Client: Which surface does the binder cover on this PadR family transcriptional regulator from Actinotalea?

Consultant: Its first two helices lie across a helical patch of the target and a neighboring pair of strands with their connecting loop. Every structure and binding effect here is inferred by computation, not measured.

Client: The target sequence is MGLADTSESLQRALLPVATLRLVAHAPQHGYALIAALRAAGFTKAQGGTLYPLLRAMEEDGLVASRWEVPATGPARKVFEATSRGLARSAADEDTIEESLRTVRRLGAPGGSTT

The starting minibinder, our first incumbent, is PRWQKHLDAALYAIIDNFDLSDEKFHRLIPLAEELARALFENGGDRLTKEEIRQAALRAFKERIQ

Backbone model:
Amino acid sequence: MGLADTSESLQRALLPVATLRLVAHAPQHGYALIAALRAAGFTKAQGGTLYPLLRAMEEDGLVASRWEVPATGPARKVFEATSRGLARSAADEDTIEESLRTVRRLGAPGGSTT
Amino acid sequence: PRWQKHLDAALYAIIDNFDLSDEKFHRLIPLAEELARALFENGGDRLTKEEIRQAALRAFKERIQ
């Protein structure tokens, strides 16, 4: 049961990183982000979580947004990464890799290696 | 759009103040858009963000709960 708790904690911690990475790849509206995150296994991704997260990222200068009003259907809020957002996404990947390396070193059999 | 300020304020007022299920969220954007257009038509740029927020909260209590 501890692994299930760890998985939920990791998904919660990684949701901002995953969201920013999707936005960094291409401009995305909120429905598309929710669908993509759920398909990738972030089953707790939902509008009530993602929209406040994206607002915080915009306040931090990581994303920019605009409203699009299509000829038919509802308005859509579209998000795209800023230059700071692209840099942050790359830095987040480095941080995750470094964290994994640290965990592996602490548990490695046979002692100290690189 | 000219009512983008109204839409943004209405959307986040609802998100910030209601515990929304996925089902209710499906209806959120069109509902916020409907309200934003109405507020813009009646108050234009004269409405403050707080006035828009309060109007959205009143309207959505009837529609969302």

What does p.Asp22Glu do? Binder Asp22, in helix 2, forms a salt bridge with target Arg38.

Consultant: It is predicted to bind much more weakly, with no reliable placement on the target. The charge is unchanged, so the extra methylene may spoil the geometry.

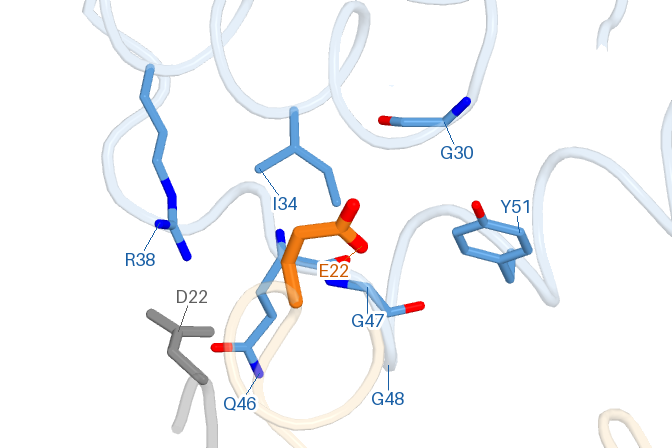
The p.Asp22Glu variant, overlaid on the incumbent's pose near target Arg38, with the old side chain gray, the new one orange and target residues blue. These views use one predicted model apiece and draw its polar contacts as dashes; the discussion ignores those that don't recur across predictions.

Client: And p.Leu7Tyr/p.Tyr12Glu/p.Asp22Trp? Besides Asp22, this replaces two helix 1 residues: Leu7 rests on target Trp67, while Tyr12 lies against target Tyr51 and Arg55 and hydrogen-bonds to the Tyr51 backbone.

Consultant: A large predicted loss, and the binding mode is uncertain. An aromatic contact and a salt-bridging charge disappear together, so no single substitution can be blamed.

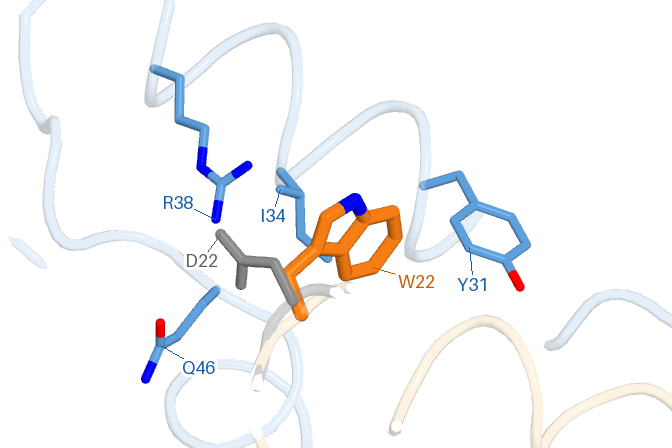
The p.Asp22Trp substitution, overlaid on the incumbent's pose near target Ile34 and Arg38.

Client: What about p.Leu11Val/p.Ile15Met/p.Asp22Ser? In helix 1, Leu11 touches target Tyr51 and Trp67, and Ile15 touches target Tyr51 and Pro52.

Consultant: That comes out far behind in the prediction, without a dependable arrangement. Reshaping two hydrophobic side chains may loosen the fit around target Tyr51, but the Asp22 charge also goes.

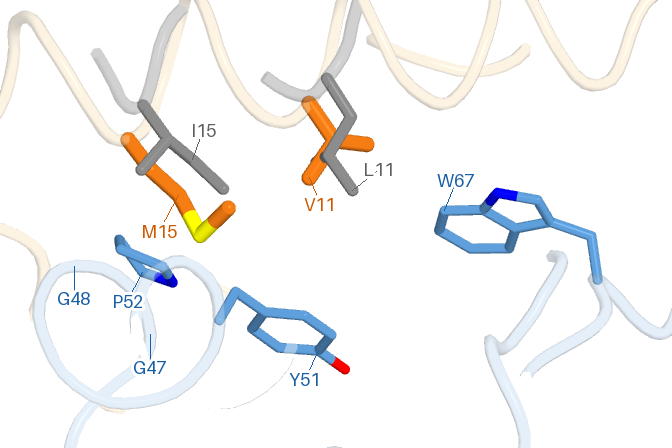
The p.Leu11Val and p.Ile15Met substitutions near target Tyr51, Pro52 and Trp67.

Client: How does p.Leu7Ala/p.Ile15Lys/p.Asp16Asn fare? Alongside those two hydrophobic contacts, it changes helix 1's Asp16, which pairs with target Arg55.

Consultant: It is computed to be strongly unfavorable, and docking is unresolved. Plausibly, adding a positive charge and removing a negative one suits the Arg55 neighborhood poorly, while alanine offers target Trp67 little surface.

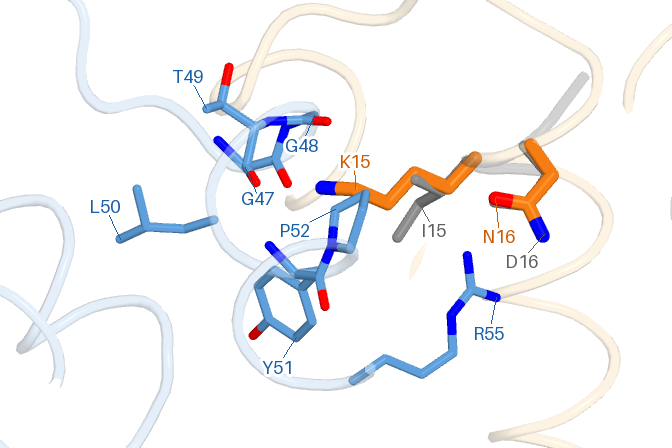
The p.Ile15Lys and p.Asp16Asn substitutions, overlaid on the incumbent's pose near target Tyr51, Pro52 and Arg55.

Client: And p.Pro1Ala/p.Asp8Ser/p.Ile15Glu? The binder's N-terminal Pro1 touches target Val69; Asp8 hydrogen-bonds to target Trp67 and forms a salt bridge with target Lys77.

Consultant: This is predicted to be very damaging, with no trustworthy complex. Serine cannot keep the salt bridge and glutamate brings charge to a hydrophobic contact, though their effects cannot be separated.

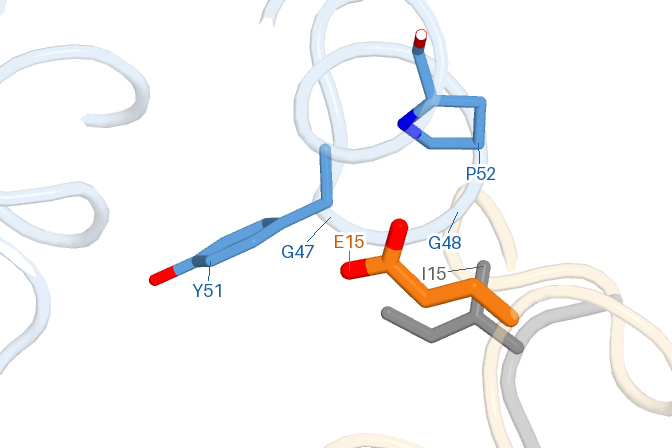
The p.Ile15Glu substitution, overlaid on the incumbent's pose near target Tyr51 and Pro52.

Client: What if p.Pro1Gly alone changes that contact with target Val69?

Consultant: Binding is predicted to be much weaker, and the binder has no clear position. Losing proline's ring may free the terminus, although one small contact hardly explains so large an effect.

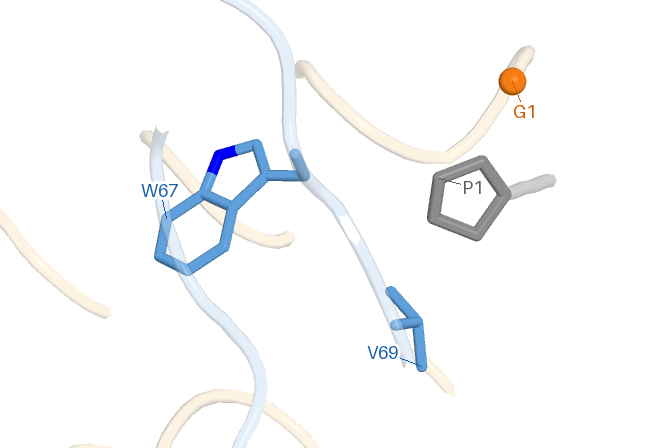
The p.Pro1Gly substitution near target Trp67 and Val69.

Client: Consider p.Asp22Glu/p.His26Asp/p.Leu47Tyr. Binder His26, in helix 2, only grazes target Tyr31, and binder Leu47, in a loop, makes no lasting contact.

Consultant: The variant falls far behind in the prediction, its placement in doubt. Since p.Asp22Glu does that alone, we learn little about the other two.

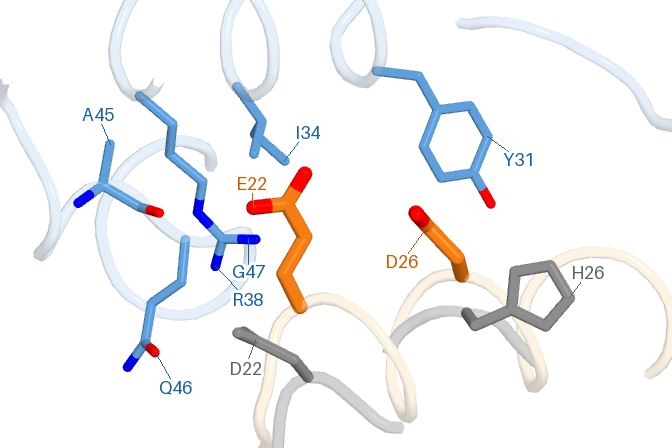
The p.Asp22Glu and p.His26Asp substitutions, overlaid on the incumbent's pose near target Tyr31 and Arg38.

Client: What about p.Ile29Ala? Binder Ile29 reaches from helix 2 to target Trp67.

Consultant: The predicted loss is large, and no convincing complex emerges. A methyl group is probably too short to replace isoleucine against the indole ring.

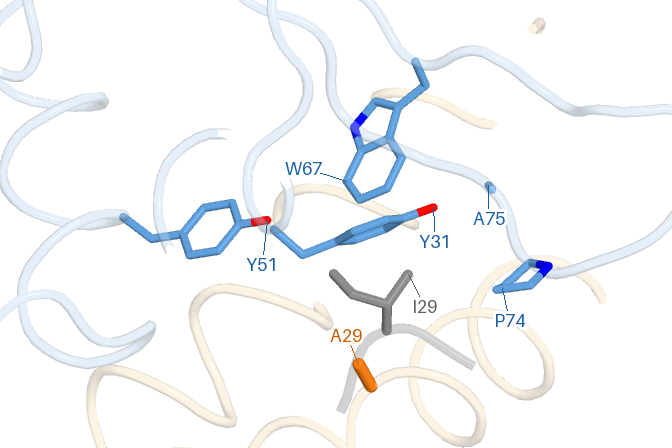
The p.Ile29Ala substitution near target Tyr31, Tyr51 and Trp67.

Client: And p.Pro1Ser, again at the residue touching target Val69?

Consultant: It is predicted to bind more weakly, though less drastically than glycine. Ser1 holds no steady contact, and binder Pro30 loses its contact with target Pro74. Both single replacements suggest that proline's ring helps seat this version of the binder.

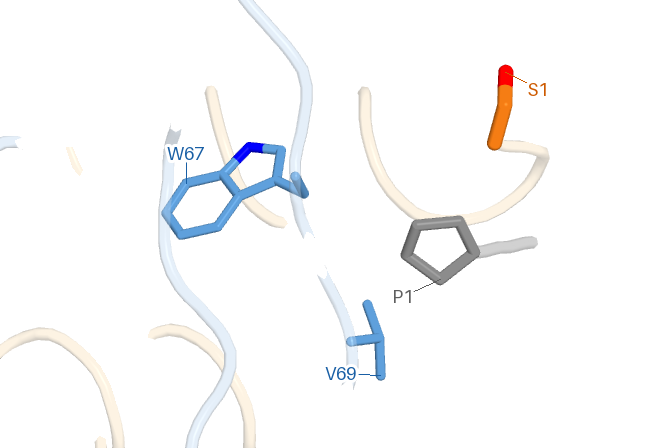
The p.Pro1Ser substitution near target Trp67 and Val69.

Client: How about p.Tyr12Gln, at the tyrosine lying against target Tyr51 and Arg55?

Consultant: Computed to be highly unfavorable, with the orientation unsettled. Glutamine can hydrogen-bond, but probably cannot replace the ring's broad surface or its reach to the target's Tyr51 backbone.

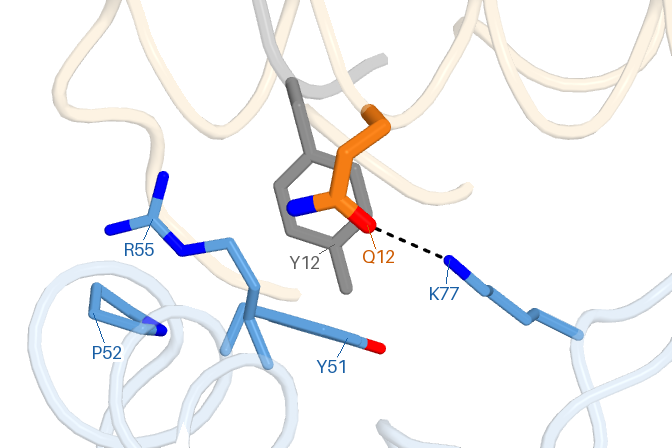
The p.Tyr12Gln substitution near target Tyr51, Pro52 and Arg55.

Client: What does p.Ile29Gly do where isoleucine meets target Trp67?

Consultant: It comes out behind in the prediction, again without a reliable fit. Both this and alanine suggest the position needs hydrophobic bulk; the contacts do not explain why glycine's setback is milder.

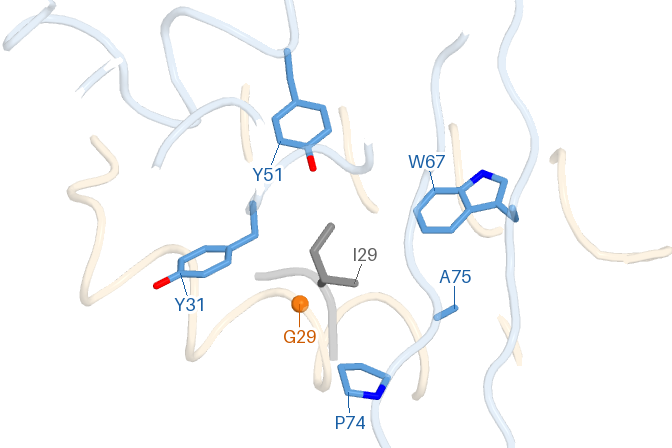
The p.Ile29Gly substitution near target Tyr31, Tyr51 and Trp67.

Client: And p.Ala32Phe? Binder Ala32, in helix 2, has no persistent contact with the target.

Consultant: This is predicted to bind much more tightly and becomes the incumbent. Phe32 lies against target Trp67, probably supplying aromatic surface where alanine cannot reach. The interface also shifts: binder Trp3 moves from target Val69 to Trp67, and binder Gln4 gains a hydrogen bond to the Trp67 backbone. Binder Pro1 leaves target Val69, binder Leu11 leaves Trp67, and binder Asp8 comes near the like-charged target Glu58.

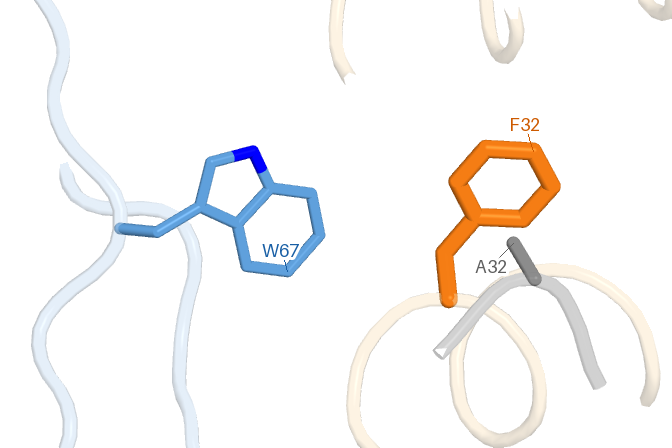
The p.Ala32Phe substitution beside target Trp67.

Client: On that incumbent, what about p.Trp3Phe/p.Phe32Met/p.Glu33Trp? Trp3 and Phe32 both touch target Trp67; Glu33 rests on target Ala75 and forms a salt bridge with target Arg76.

Consultant: It is predicted to be severely damaging. Phe3 makes no lasting contact, Met32 merely brushes target Trp67, and binder Gln4 loses its backbone hydrogen bond. Trp33 touches target Trp67, Val69 and Ala75, and binder Asp22 regains its pairing with target Arg38. These additions apparently cannot repay the lost aromatic contacts and Arg76 salt bridge.

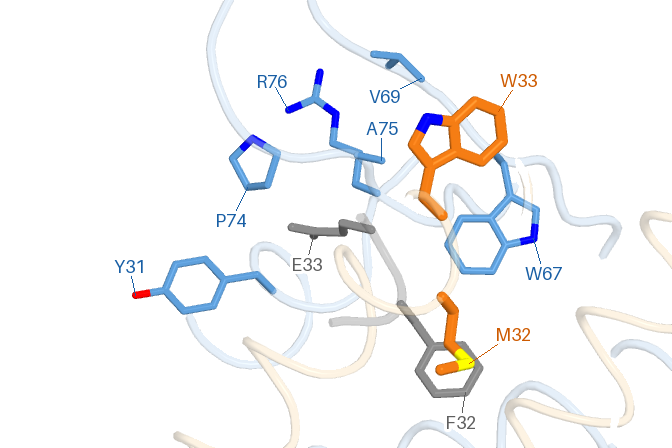
The p.Phe32Met and p.Glu33Trp substitutions near target Trp67, Ala75 and Arg76.

Client: And p.Ile15Met/p.Glu33Met/p.Phe40Trp? Ile15 now only skims target Tyr51 and Pro52, Glu33 pairs with target Arg76, and helix 2's Phe40 touches target Val69.

Consultant: A large loss is predicted. Met15 meets target Gly47 and Tyr51, and Met33 lies along target Gly73, Pro74 and Ala75, but Trp40 holds no contact. Giving up the salt bridge or the Val69 contact could be responsible; neither is isolated.

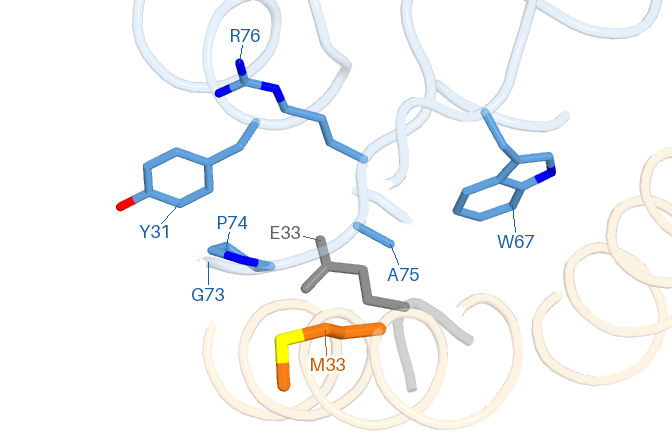
The p.Glu33Met substitution near target Pro74, Ala75 and Arg76.

Client: What about p.Asp16Phe/p.Ala36Ser/p.Arg37Lys? Asp16 pairs with target Arg55. In helix 2, Ala36 touches target Trp67, while Arg37 lies on target Val69 and hydrogen-bonds to the backbone of target Pro70 and Gly73.

Consultant: The prediction puts it far behind, with no credible docking. Lysine may not bridge the loop as arginine's branched head does, but the lost salt bridge and the new hydroxyl could matter too.

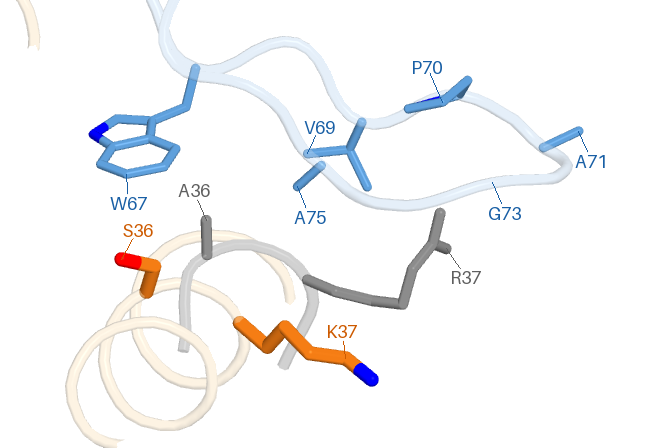
The p.Ala36Ser and p.Arg37Lys substitutions, overlaid on the incumbent's pose near target Trp67, Val69, Pro70 and Gly73.

Client: And p.His6Asn/p.Ala13Asp/p.Pro30Arg? His6 and Ala13, in helix 1, make no steady target contact; Pro30, in helix 2, now rests on target Tyr31.

Consultant: This is predicted to be advantageous, and all three carry forward with Phe32 as the new incumbent. Asn6 and Asp13 stay clear of the target, and Arg30 only grazes target Tyr31, so contacts do not explain the result. Removing a proline may steady the helix, but no variant tests that alone.

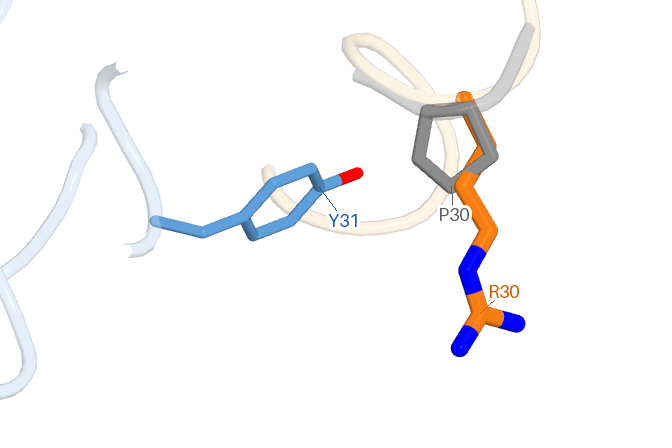
The p.Pro30Arg substitution beside target Tyr31.

Client: What does p.Phe32Gln do at the phenylalanine against target Trp67?

Consultant: It is predicted to bind far more weakly. Gln32 still touches Trp67, as does binder Glu33 now, and binder Asp8 settles against target Lys77, away from Glu58. Contact alone seems insufficient: a polar amide is probably a poorer partner for the indole than a phenyl ring.

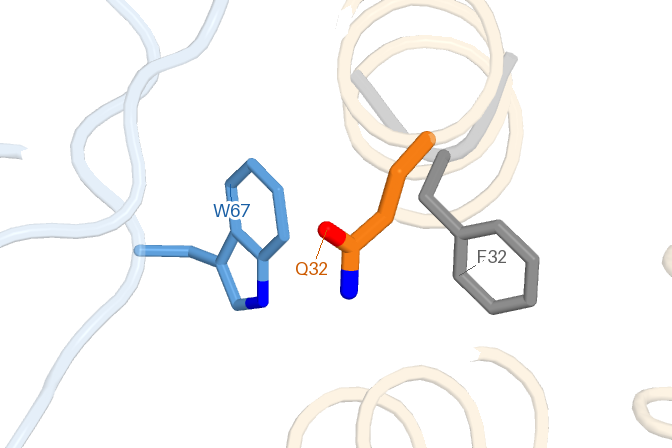
The p.Phe32Gln substitution beside target Trp67.

Client: And p.Leu11Val, where leucine rests on target Tyr51?

Consultant: That is computed to be strongly unfavorable. Val11 loses steady contact, even as binder Asp8 escapes the like charge of target Glu58. Valine is probably too short to reach the ring, and it is less suited to a helix.

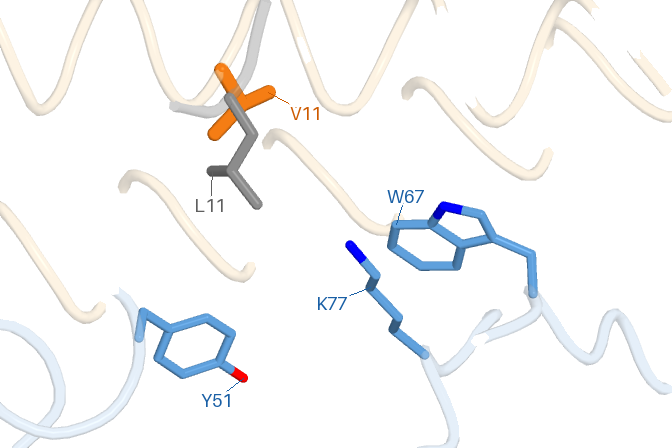
The p.Leu11Val substitution near target Tyr51, Trp67 and Lys77.

Client: Which design is best overall?

Consultant: The one carrying p.His6Asn/p.Ala13Asp/p.Pro30Arg/p.Ala32Phe. It has a confidently modelled interface and is predicted to bind much more tightly than the start.

Its sequence is PRWQKNLDAALYDIIDNFDLSDEKFHRLIRLFEELARALFENGGDRLTKEEIRQAALRAFKERIQ

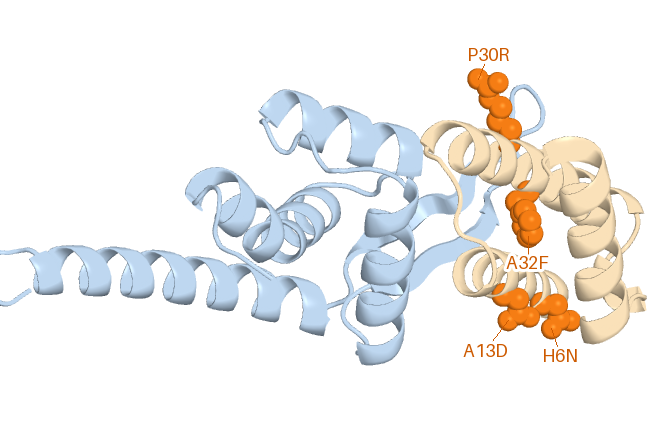
The whole final complex, with the target pale blue, the binder pale orange and side chains differing from the start as orange spheres.

Client: So what does this target want from a binder?

Consultant: The predictions favor hydrophobic cover for target Trp67 and Tyr51. Around Trp67, that means an aromatic ring at binder position 32, accompanied by Trp3, Leu7 and Ala36. Around Tyr51, it means leucine's reach at binder position 11, tyrosine at 12 and hydrophobic bulk at 29, with binder Phe25 alongside.

The favored design also sets binder Asp8, Asp16 and Glu33 against target Lys77, Arg55 and Arg76, respectively, and holds the target's Val69 loop with binder Arg37 and Phe40. Those roles are less certain, since none of these residues is changed alone.

The predictions argue against shortening binder Leu11 or Ile29 and against glutamine in place of Tyr12 or Phe32. Replacing binder Pro1 or lengthening Asp22 is also unfavorable in the starting design, although neither holds a steady target contact in the final one.